# Nanobody edits against UPF0637 protein SAMN05421668_105155

The target is the Halolactibacillus UPF0637 protein SAMN05421668_105155.

Target sequence: MTSTTFTQEDFEIFTIDGLTPRMAALKNTLQPKLRTIGDRIKNQLQEHLDTPLYLHVAKHQRRTVNPPIDSWFALSTNKRGYKKHPHFEVGLFNDRLFIYFALMHNVPDKAKLAQHLIDYQSVFDALDSSYVYALDHYDKEAYSLDTLNNQALAYFRKTKKADFLIGKQLTKQETIRMTSSDFDRFVLDTFTALLPLYFETTLAQMK

Starting nanobody, numbered sequentially along the chain: DVQLQASGGGSVQAGGSLRLSCVASQNPSSFYLIGWYRQVPGSQRERVALILNGRLIYAGSVEGRFTISRDNAKNSIYLQMNNLKPEDSAVYYCRAFKGEMYWGQGTQVTVSS

In silico complex, binder last:
């Protein structure tokens, strides 16, 4: 297996001016790398789950004017898509990497899922202050998990376009200094700690 | 480290009953998830009955026939399987999550028609 890692040049793709040049760089260099790294992480995370995981790489098909500011891979139990299902993802902005469990705004029965998390907040008990959450997948800024409260969860429940993203971020510099082995372990440890969220949003809902 | 020991499998005719036991090395209430999965050769393991953060979750195919329970004083969980069907034949595994996933060894259940 080749030792493939994210480099400074991967992050710098998001500083390329213009839709066409940025999309060319994404397609030629970053998307194949996301696929290779994502497949490696998928195979390792799969060992913790009883159902097949499927790899999805962001395609950005609806961009006609503004270049993408980020790109990612997602791991989902749904073969044909991920956005309408609870999923795991790893992605890059120009200056940071994110490692999230994600509930997108368009998941079916979002209000019910959000209320479930409000009712069973012990799902967050094993997550320390290094964890962050975000309510908008277009926003690279995230909040310390220490600030998560019923108002933030109620906002997710009530606001049609609100997401719920939770996990960790690494700066570009932290990311490019990691070996492939250290990176994979960091991602897998993060996803493993987030598995209670997966259980509550999938296994608990399968009635 | 967590240890899980499953037992109680066997052969039974359709309509019969079996009770599976899983002894854990620590109190079952300490696990975020603990319960039973099963596997038919060549297939993925499938959920049967779980205690998830204190709530009982059953697969639709066993609801009404199987009952999961726990005895914290004996560090054990049980699966009472009634009205068994040939489709219930599988290796049954007990599994737990507490920061990591743990498996017990399997116990074979065979239901003949």
């Amino acid at each position: 297996m080749t030792s493939t890692t994210f480099t400074q040049e991967d992050f710098e793709i998001f500083t390329i001016d213009g839709l066409t040049p940025r999309m060319a760089a994404l397609k030629n260099t970053l998307q194949p790398k996301l696929r290779t790294i994502g497949d490696r992480i998928k195979n390792q995370l799969q060992e913790h789950l009883d159902t097949p995981l499927y790899l999805h790489v962001a395609k950005h098909q609806r961009r006609t004017v503004n270049p993408p500011i980020d790109s990612w891979f997602a791991l989902s139990t749904n073969k044909r898509g991920y956005k309408k299902h609870p999923h795991f993802e790893v992605g890059l902005f120009n200056d940071r990497l994110f490692i999230y469990f994600a509930l997108m705004h368009n998941v079916p029965d979002k209000a019910k899922l959000a209320q479930h998390l409000i009712d069973y907040q012990s799902v967050f008990d094993a997550l320390d202050s290094s964890y962050v959450y975000a309510l908008d997948h277009y926003d690279k800024e995230a909040y310390s998990l220490d600030t998560l409260n019923n108002q933030a969860l109620a906002y997710f429940r009530k606001t049609k376009k609100a997401d719920f993203l939770i996990g960790k971020q690494l700066t570009k510099q932290e990311t490019i200094r990691m070996t492939s082995s250290d990176f994979d372990r960091f991602v897998l440890d993060t996803f493993t700690a987030l598995l209670p969220l997966y259980f509550e949003t999938t296994l608990a809902q399968m009635k | 480290d967590v240890q899980l020991q499953a037992s109680g499998g066997g052969s039974v005719q359709a309509g019969g009953s079996l009770r599976l036991s899983c002894v854990a090395s620590q109190n079952p209430s300490s696990f975020y998830l603990i319960g039973w999965y099963r596997q038919v050769p060549g297939s993925q393991r499938e959920r049967v009955a779980l205690i998830l953060n204190g709530r009982l979750i059953y697969a639709g195919s066993v609801e009404g026939r199987f009952t999961i329970s726990r005895d914290n004083a004996k560090n054990s969980i049980y699966l009472q399987m009634n009205n068994l069907k040939p489709e219930d034949s599988a290796v049954y595994y007990c599994r737990a999550f507490k920061g990591e996933m743990y498996w017990g060894q399997g116990t074979q259940v065979t239901v003949s028609s």

All structures here are modelled, so every effect on binding is a prediction rather than a measurement.

## Variant 1

Q: Relative to the reference (the best design so far, initially the starting nanobody), would L to F at position 52, N to R at 53, F to L at 97 and M to L at 101 be expected to raise or lower binding?

A: Lower it sharply, most likely. No reliable pose emerges. In the reference, binder L52, F97 and M101 all lie against target F199, so reshaping them together may spoil the hydrophobic fit.

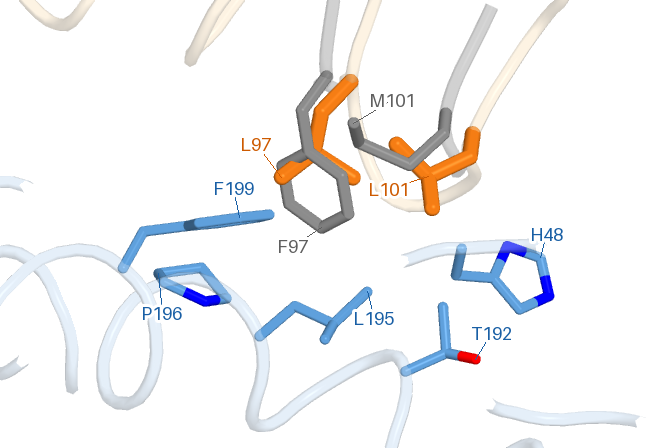
F to L at 97 and M to L at 101 beside target H48, P196 and F199, with old side chains gray, new ones orange and target residues blue. Only one of the repeated predictions is pictured each time, with dashes for its possible hydrogen bonds; the description keeps to bonds found in a majority of the models.

## Variant 2

Q: Do R to Y at position 55 and Y to V at 58 leave the target bound more firmly?

A: No, far less firmly, by prediction. The placement becomes uncertain. In CDR2, binder R55 rests against target Y120 and pairs with E200, a salt bridge tyrosine cannot make. Binder Y58 has no steady contact to lose.

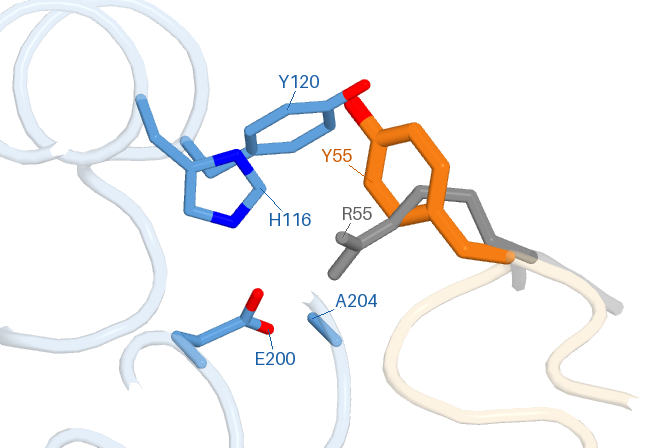
R to Y at 55, overlaid on the reference pose near target Y120 and E200.

## Variant 3

Q: Do Y to I at position 32 and L to W at 50 reduce binding?

A: Yes, predicted binding falls steeply. No dependable pose is found. In CDR1, binder Y32 covers target V123 and P196 and hydrogen-bonds to E200. Isoleucine lacks that ring and hydroxyl, though tryptophan might also crowd position 50, which only grazes target L203.

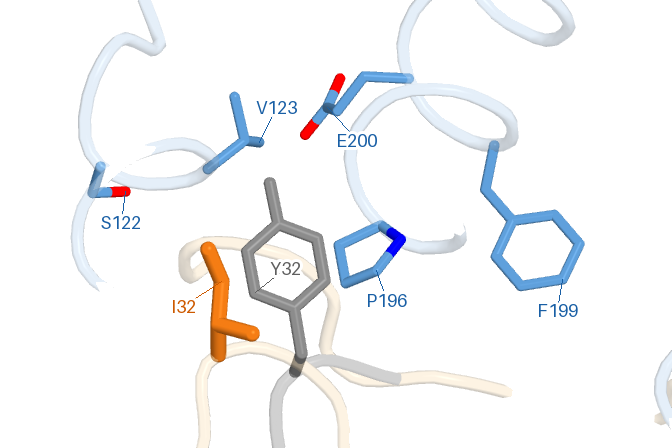
Y to I at 32 beside target V123, P196 and E200.

## Variant 4

Q: Would L to D at position 52, N to Y at 53, Y to R at 58 and R to K at 95 be expected to raise or lower binding?

A: Lower it greatly, most likely. The complex is poorly defined. Aspartate puts charge where binder L52 meets nonpolar target F199 and A204. The hydrogen bonds from binder N53 to target S122 and binder R95 to target H48's backbone may also suffer.

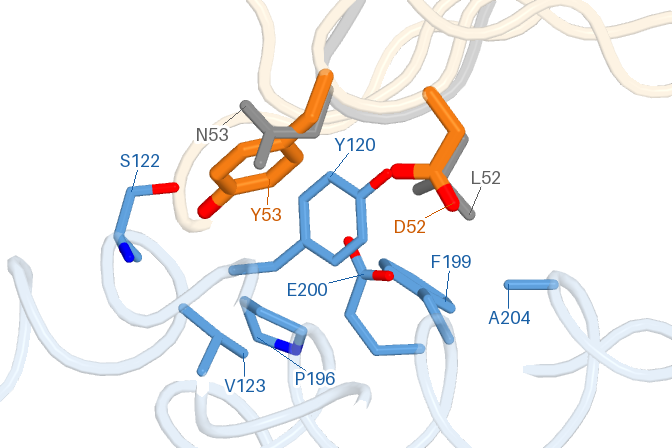
N to Y at 53 and L to D at 52, overlaid on the reference pose near target S122 and F199.

## Variant 5

Q: Do I to V at position 57 and F to Y at 97 leave the target bound more firmly?

A: Yes, more firmly in the model, and this becomes the reference. In CDR3, binder Y97 keeps the ring contacts with target L195, P196 and F199 and adds a hydrogen bond to T192's backbone. Binder V57 gives up target A204 and brushes L203. The new hydroxyl plausibly helps, but neither edit is tested alone.

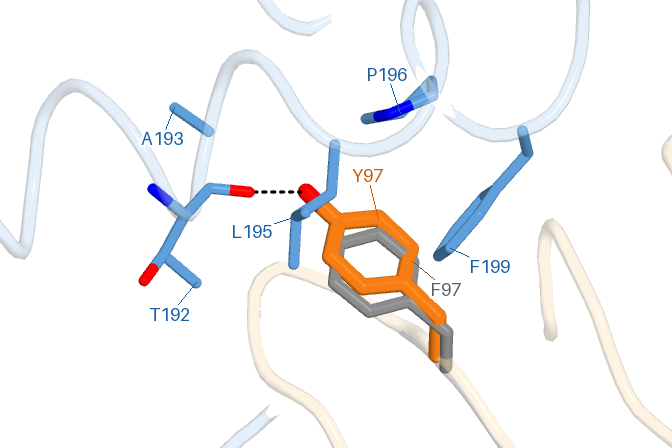
F to Y at 97 beside target T192, L195, P196 and F199.

## Variant 6

Q: Do L to V at position 33, Y to F at 58, Y to V at 97 and G to I at 99 reduce binding?

A: Yes, modelled binding drops sharply. Binder I99 takes over target L195 and P196, while V97 meets target D50 and F199 and loses the T192 hydrogen bond. Binder Y32 also leaves target V123. Branched side chains may be poor substitutes for the ring here.

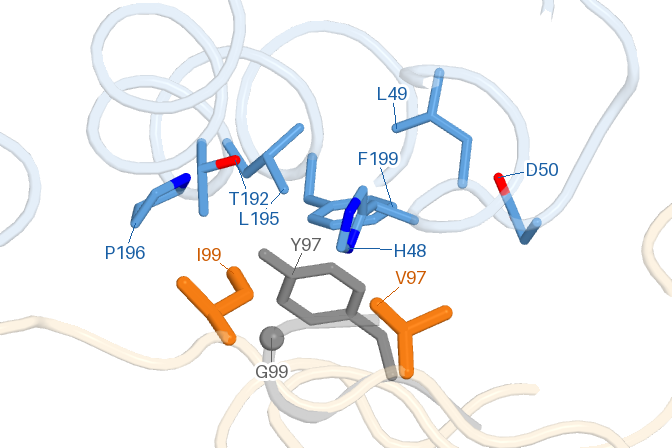
Y to V at 97 and G to I at 99 near target L195 and F199, with the reference overlaid on the new pose.

## Variant 7

Q: Would R to K at position 55, Y to R at 58, R to K at 95 and Y to I at 97 be expected to raise or lower binding?

A: Lower it markedly, most likely. No trustworthy pose results. Lysines preserve the charges facing target E200 and D50, but have different hydrogen-bonding geometry, and binder position 97 loses its ring. Any of these could contribute.

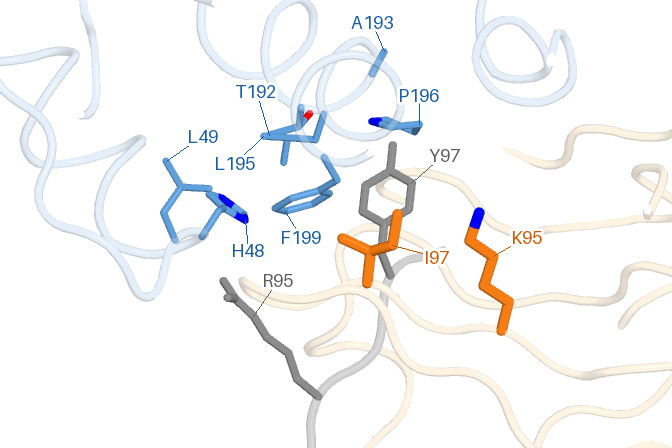
Y to I at 97 and R to K at 95 near target H48 and F199.

## Variant 8

Q: Do Y to R at position 32, Y to V at 58, R to N at 95 and G to K at 99 leave the target bound more firmly?

A: No, much less firmly, by prediction. The pose is unresolved. Arginine may cover target V123 and P196 less well than binder Y32, and asparagine cannot keep binder R95's salt bridge with target D50.

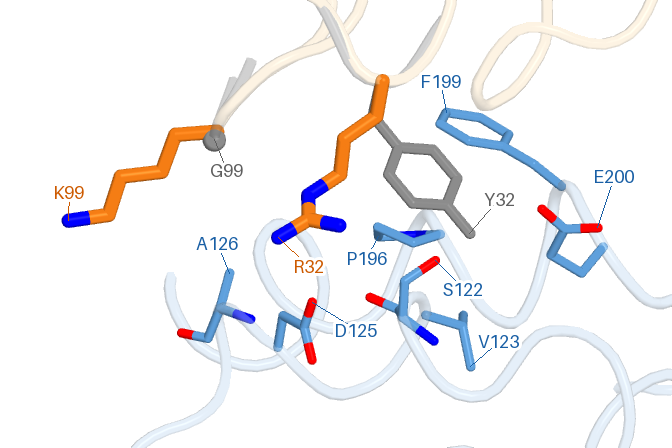
Y to R at 32 and G to K at 99, overlaid on the reference pose near target V123 and E200.

## Variant 9

Q: Do N to S at position 53 and Y to N at 97 reduce binding?

A: Yes, the predicted loss is large. The binder has no clear placement. Small, polar asparagine seems ill suited to target L195, P196 and F199, and serine may not reach target S122.

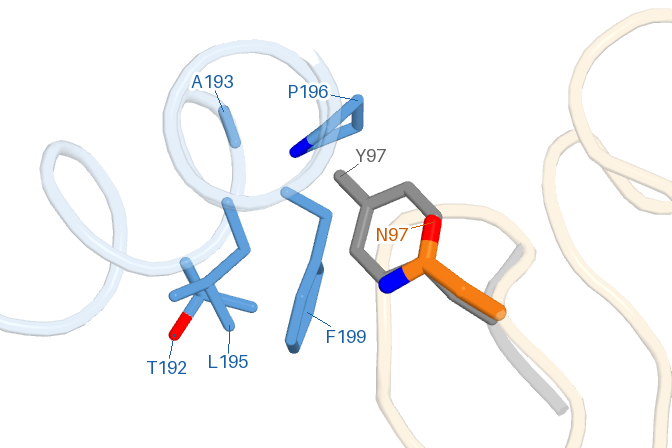
Y to N at 97 beside target L195, P196 and F199.

## Variant 10

Q: Would M to F at position 101 be expected to raise or lower binding?

A: Lower it, most likely. Both side chains meet target H48, L195 and F199, so the contacts explain little, although binder R45 loses target D50. Flexible methionine may fit this spot better than a rigid ring.

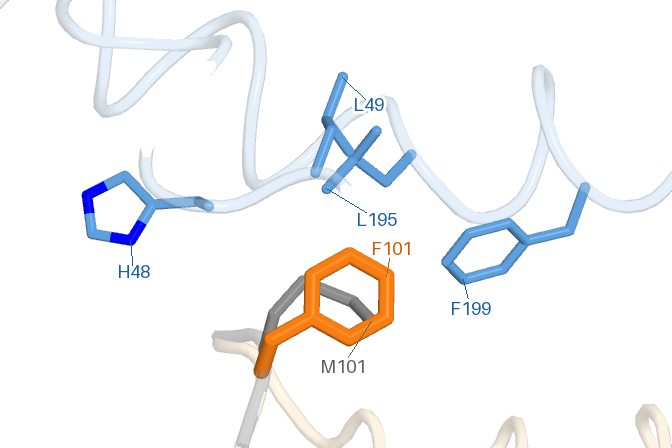
M to F at 101 beside target H48, L195 and F199.

## Variant 11

Q: Do Y to F at position 32 and N to Y at 53 leave the target bound more firmly?

A: No, far less firmly in the model. No convincing pose appears. Phenylalanine cannot hydrogen-bond to target E200, and tyrosine may be too bulky beside target S122.

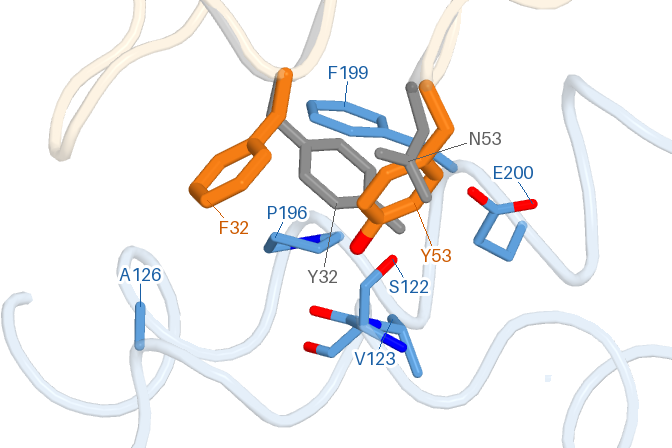
Y to F at 32 and N to Y at 53, overlaid on the reference pose near target S122 and E200.

## Variant 12

Q: Do N to D at position 53, Y to L at 58, G to K at 99 and E to R at 100 reduce binding?

A: No, predicted binding increases, and all four edits enter the reference. Binder D53 keeps the hydrogen bond to target S122, despite a like charge at nearby E200. Binder L58 skims target K207, binder K99 skims target T192 and A193, and binder R100 has no steady partner. These contacts do not explain the gain.

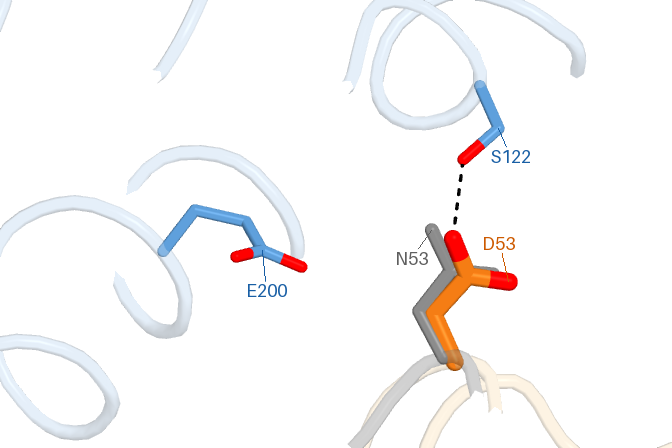
N to D at 53 beside target S122 and E200.

## Variant 13

Q: Would Y to K at position 97 be expected to raise or lower binding?

A: Lower it steeply, most likely. Of the tyrosine's target partners, lysine keeps only F199. The pose shifts, and binder Y32 loses target V123, P196 and its hydrogen bond to E200. This lone edit suggests that binder Y97 anchors the neighboring contacts too.

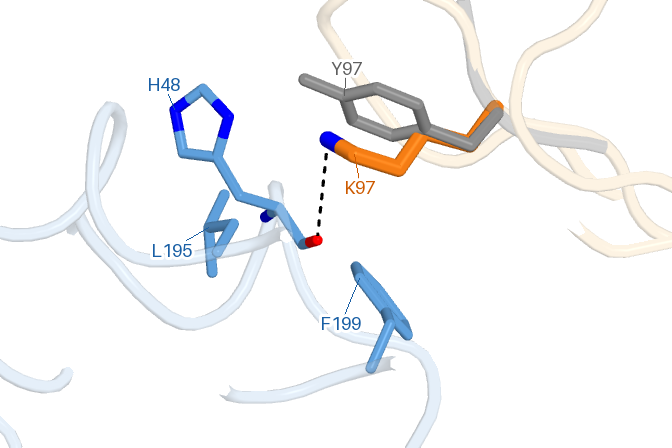
Y to K at 97 near target L195 and F199, with the reference overlaid on the new pose.

## Variant 14

Q: Do Y to L at position 97 and M to T at 101 leave the target bound more firmly?

A: No, much less firmly, by prediction. Binder L97 loses target P196 and the T192 hydrogen bond, while binder T101 retains target H48 but loses L195 and F199. The smaller side chains probably leave this hydrophobic patch underfilled.

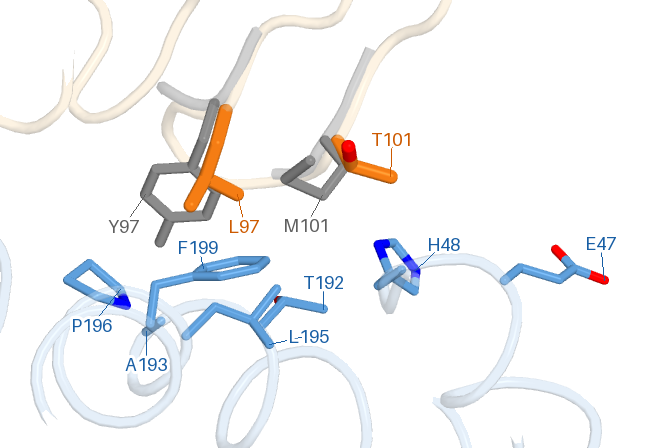
Y to L at 97 and M to T at 101 near target H48, L195 and F199.

## Variant 15

Q: Does R to P at position 95 reduce binding?

A: No, modelled binding increases, and this becomes the reference. Proline gives up the hydrogen bond to target H48's backbone and makes no steady contact. Elsewhere, binder R47 trades its hydrogen bond to target L203 for one to T202, binder L50 gains target M206, and binder L52 trades target A204 for L203. The benefit seems indirect, perhaps from stiffening the base of CDR3.

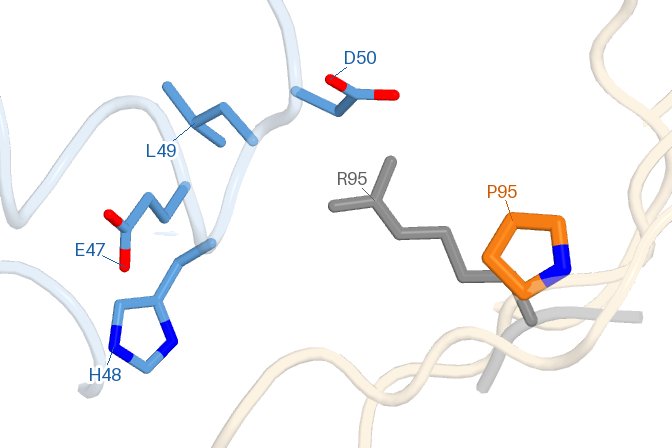
R to P at 95 beside target H48 and D50.

## Variant 16

Q: Would V to I at position 57, Y to F at 97, K to G at 99 and M to F at 101 be expected to raise or lower binding?

A: Lower it greatly, most likely. Binder I57 gains target L203, but F97 loses target P196 and the T192 hydrogen bond, and binder Y32 loses target V123. Binder F101, unfavorable alone earlier, may share the blame.

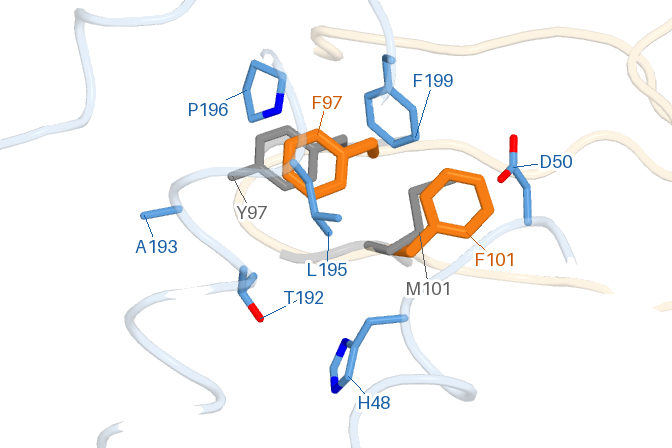
Y to F at 97 and M to F at 101 near target H48, T192 and F199.

## Variant 17

Q: Do Y to Q at position 32, L to W at 33, L to H at 50 and Y to L at 97 leave the target bound more firmly?

A: No, far less firmly in the model. The binder cannot be placed reliably. Both tyrosines flanking target P196 disappear, and the leucines against target F199 and M206 become bulkier or more polar, any of which could disrupt the fit.

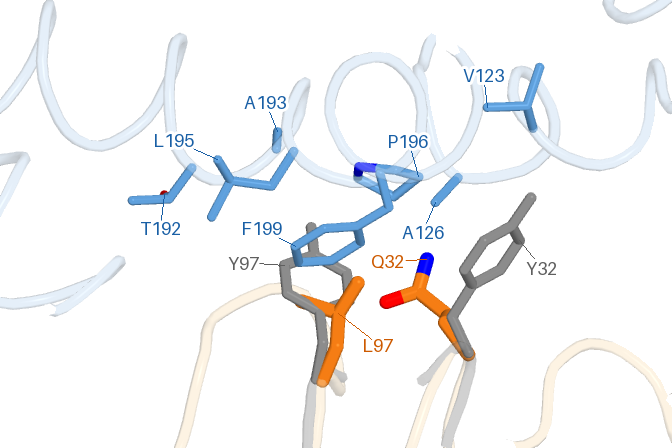
Y to L at 97 and Y to Q at 32, overlaid on the reference pose near target P196 and F199.

## The final design

Variant 15, which also carries the edits of variants 5 and 12, is the best overall. It is predicted to bind far better than the start, with a confidently modelled interface.

Final sequence: DVQLQASGGGSVQAGGSLRLSCVASQNPSSFYLIGWYRQVPGSQRERVALILDGRLVLAGSVEGRFTISRDNAKNSIYLQMNNLKPEDSAVYYCPAYKKRMYWGQGTQVTVSS

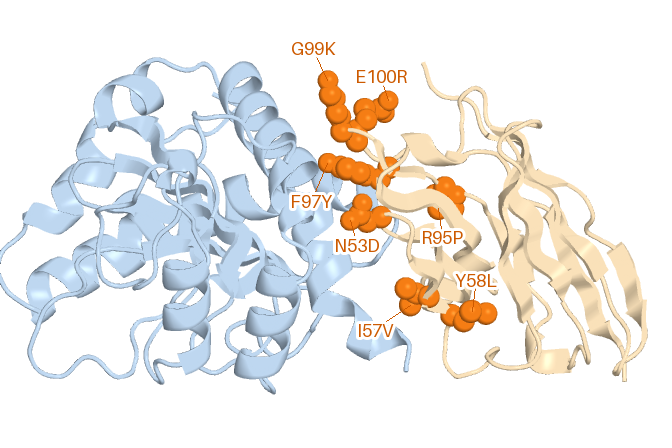
The final complex, with the target pale blue, the binder pale orange and side chains that differ from the start as orange spheres.

## What this target wants

The predictions favor nonpolar cover for the target helix around L195, P196 and F199, edged with hydrogen bonds. Binder position 97 does best with tyrosine, which offers both, and 101 with methionine. Binder Y32 and R55 supply a hydrogen bond and a salt bridge to target E200, though they are never edited alone.

The best model also has leucines at binder positions 33, 50 and 52 and valine at 57 against target F199, L203 and M206, a small hydrogen-bonding residue at 53 for target S122, and framework arginines 45 and 47 for target D50 and T202. Proline is favored over arginine at binder position 95, despite making no steady contact.

The clearest edits to avoid are lysine at 97 and phenylalanine at 101. Replacing binder Y32 or R55, or putting other residues at 97, also looks risky, though that evidence comes from combined edits.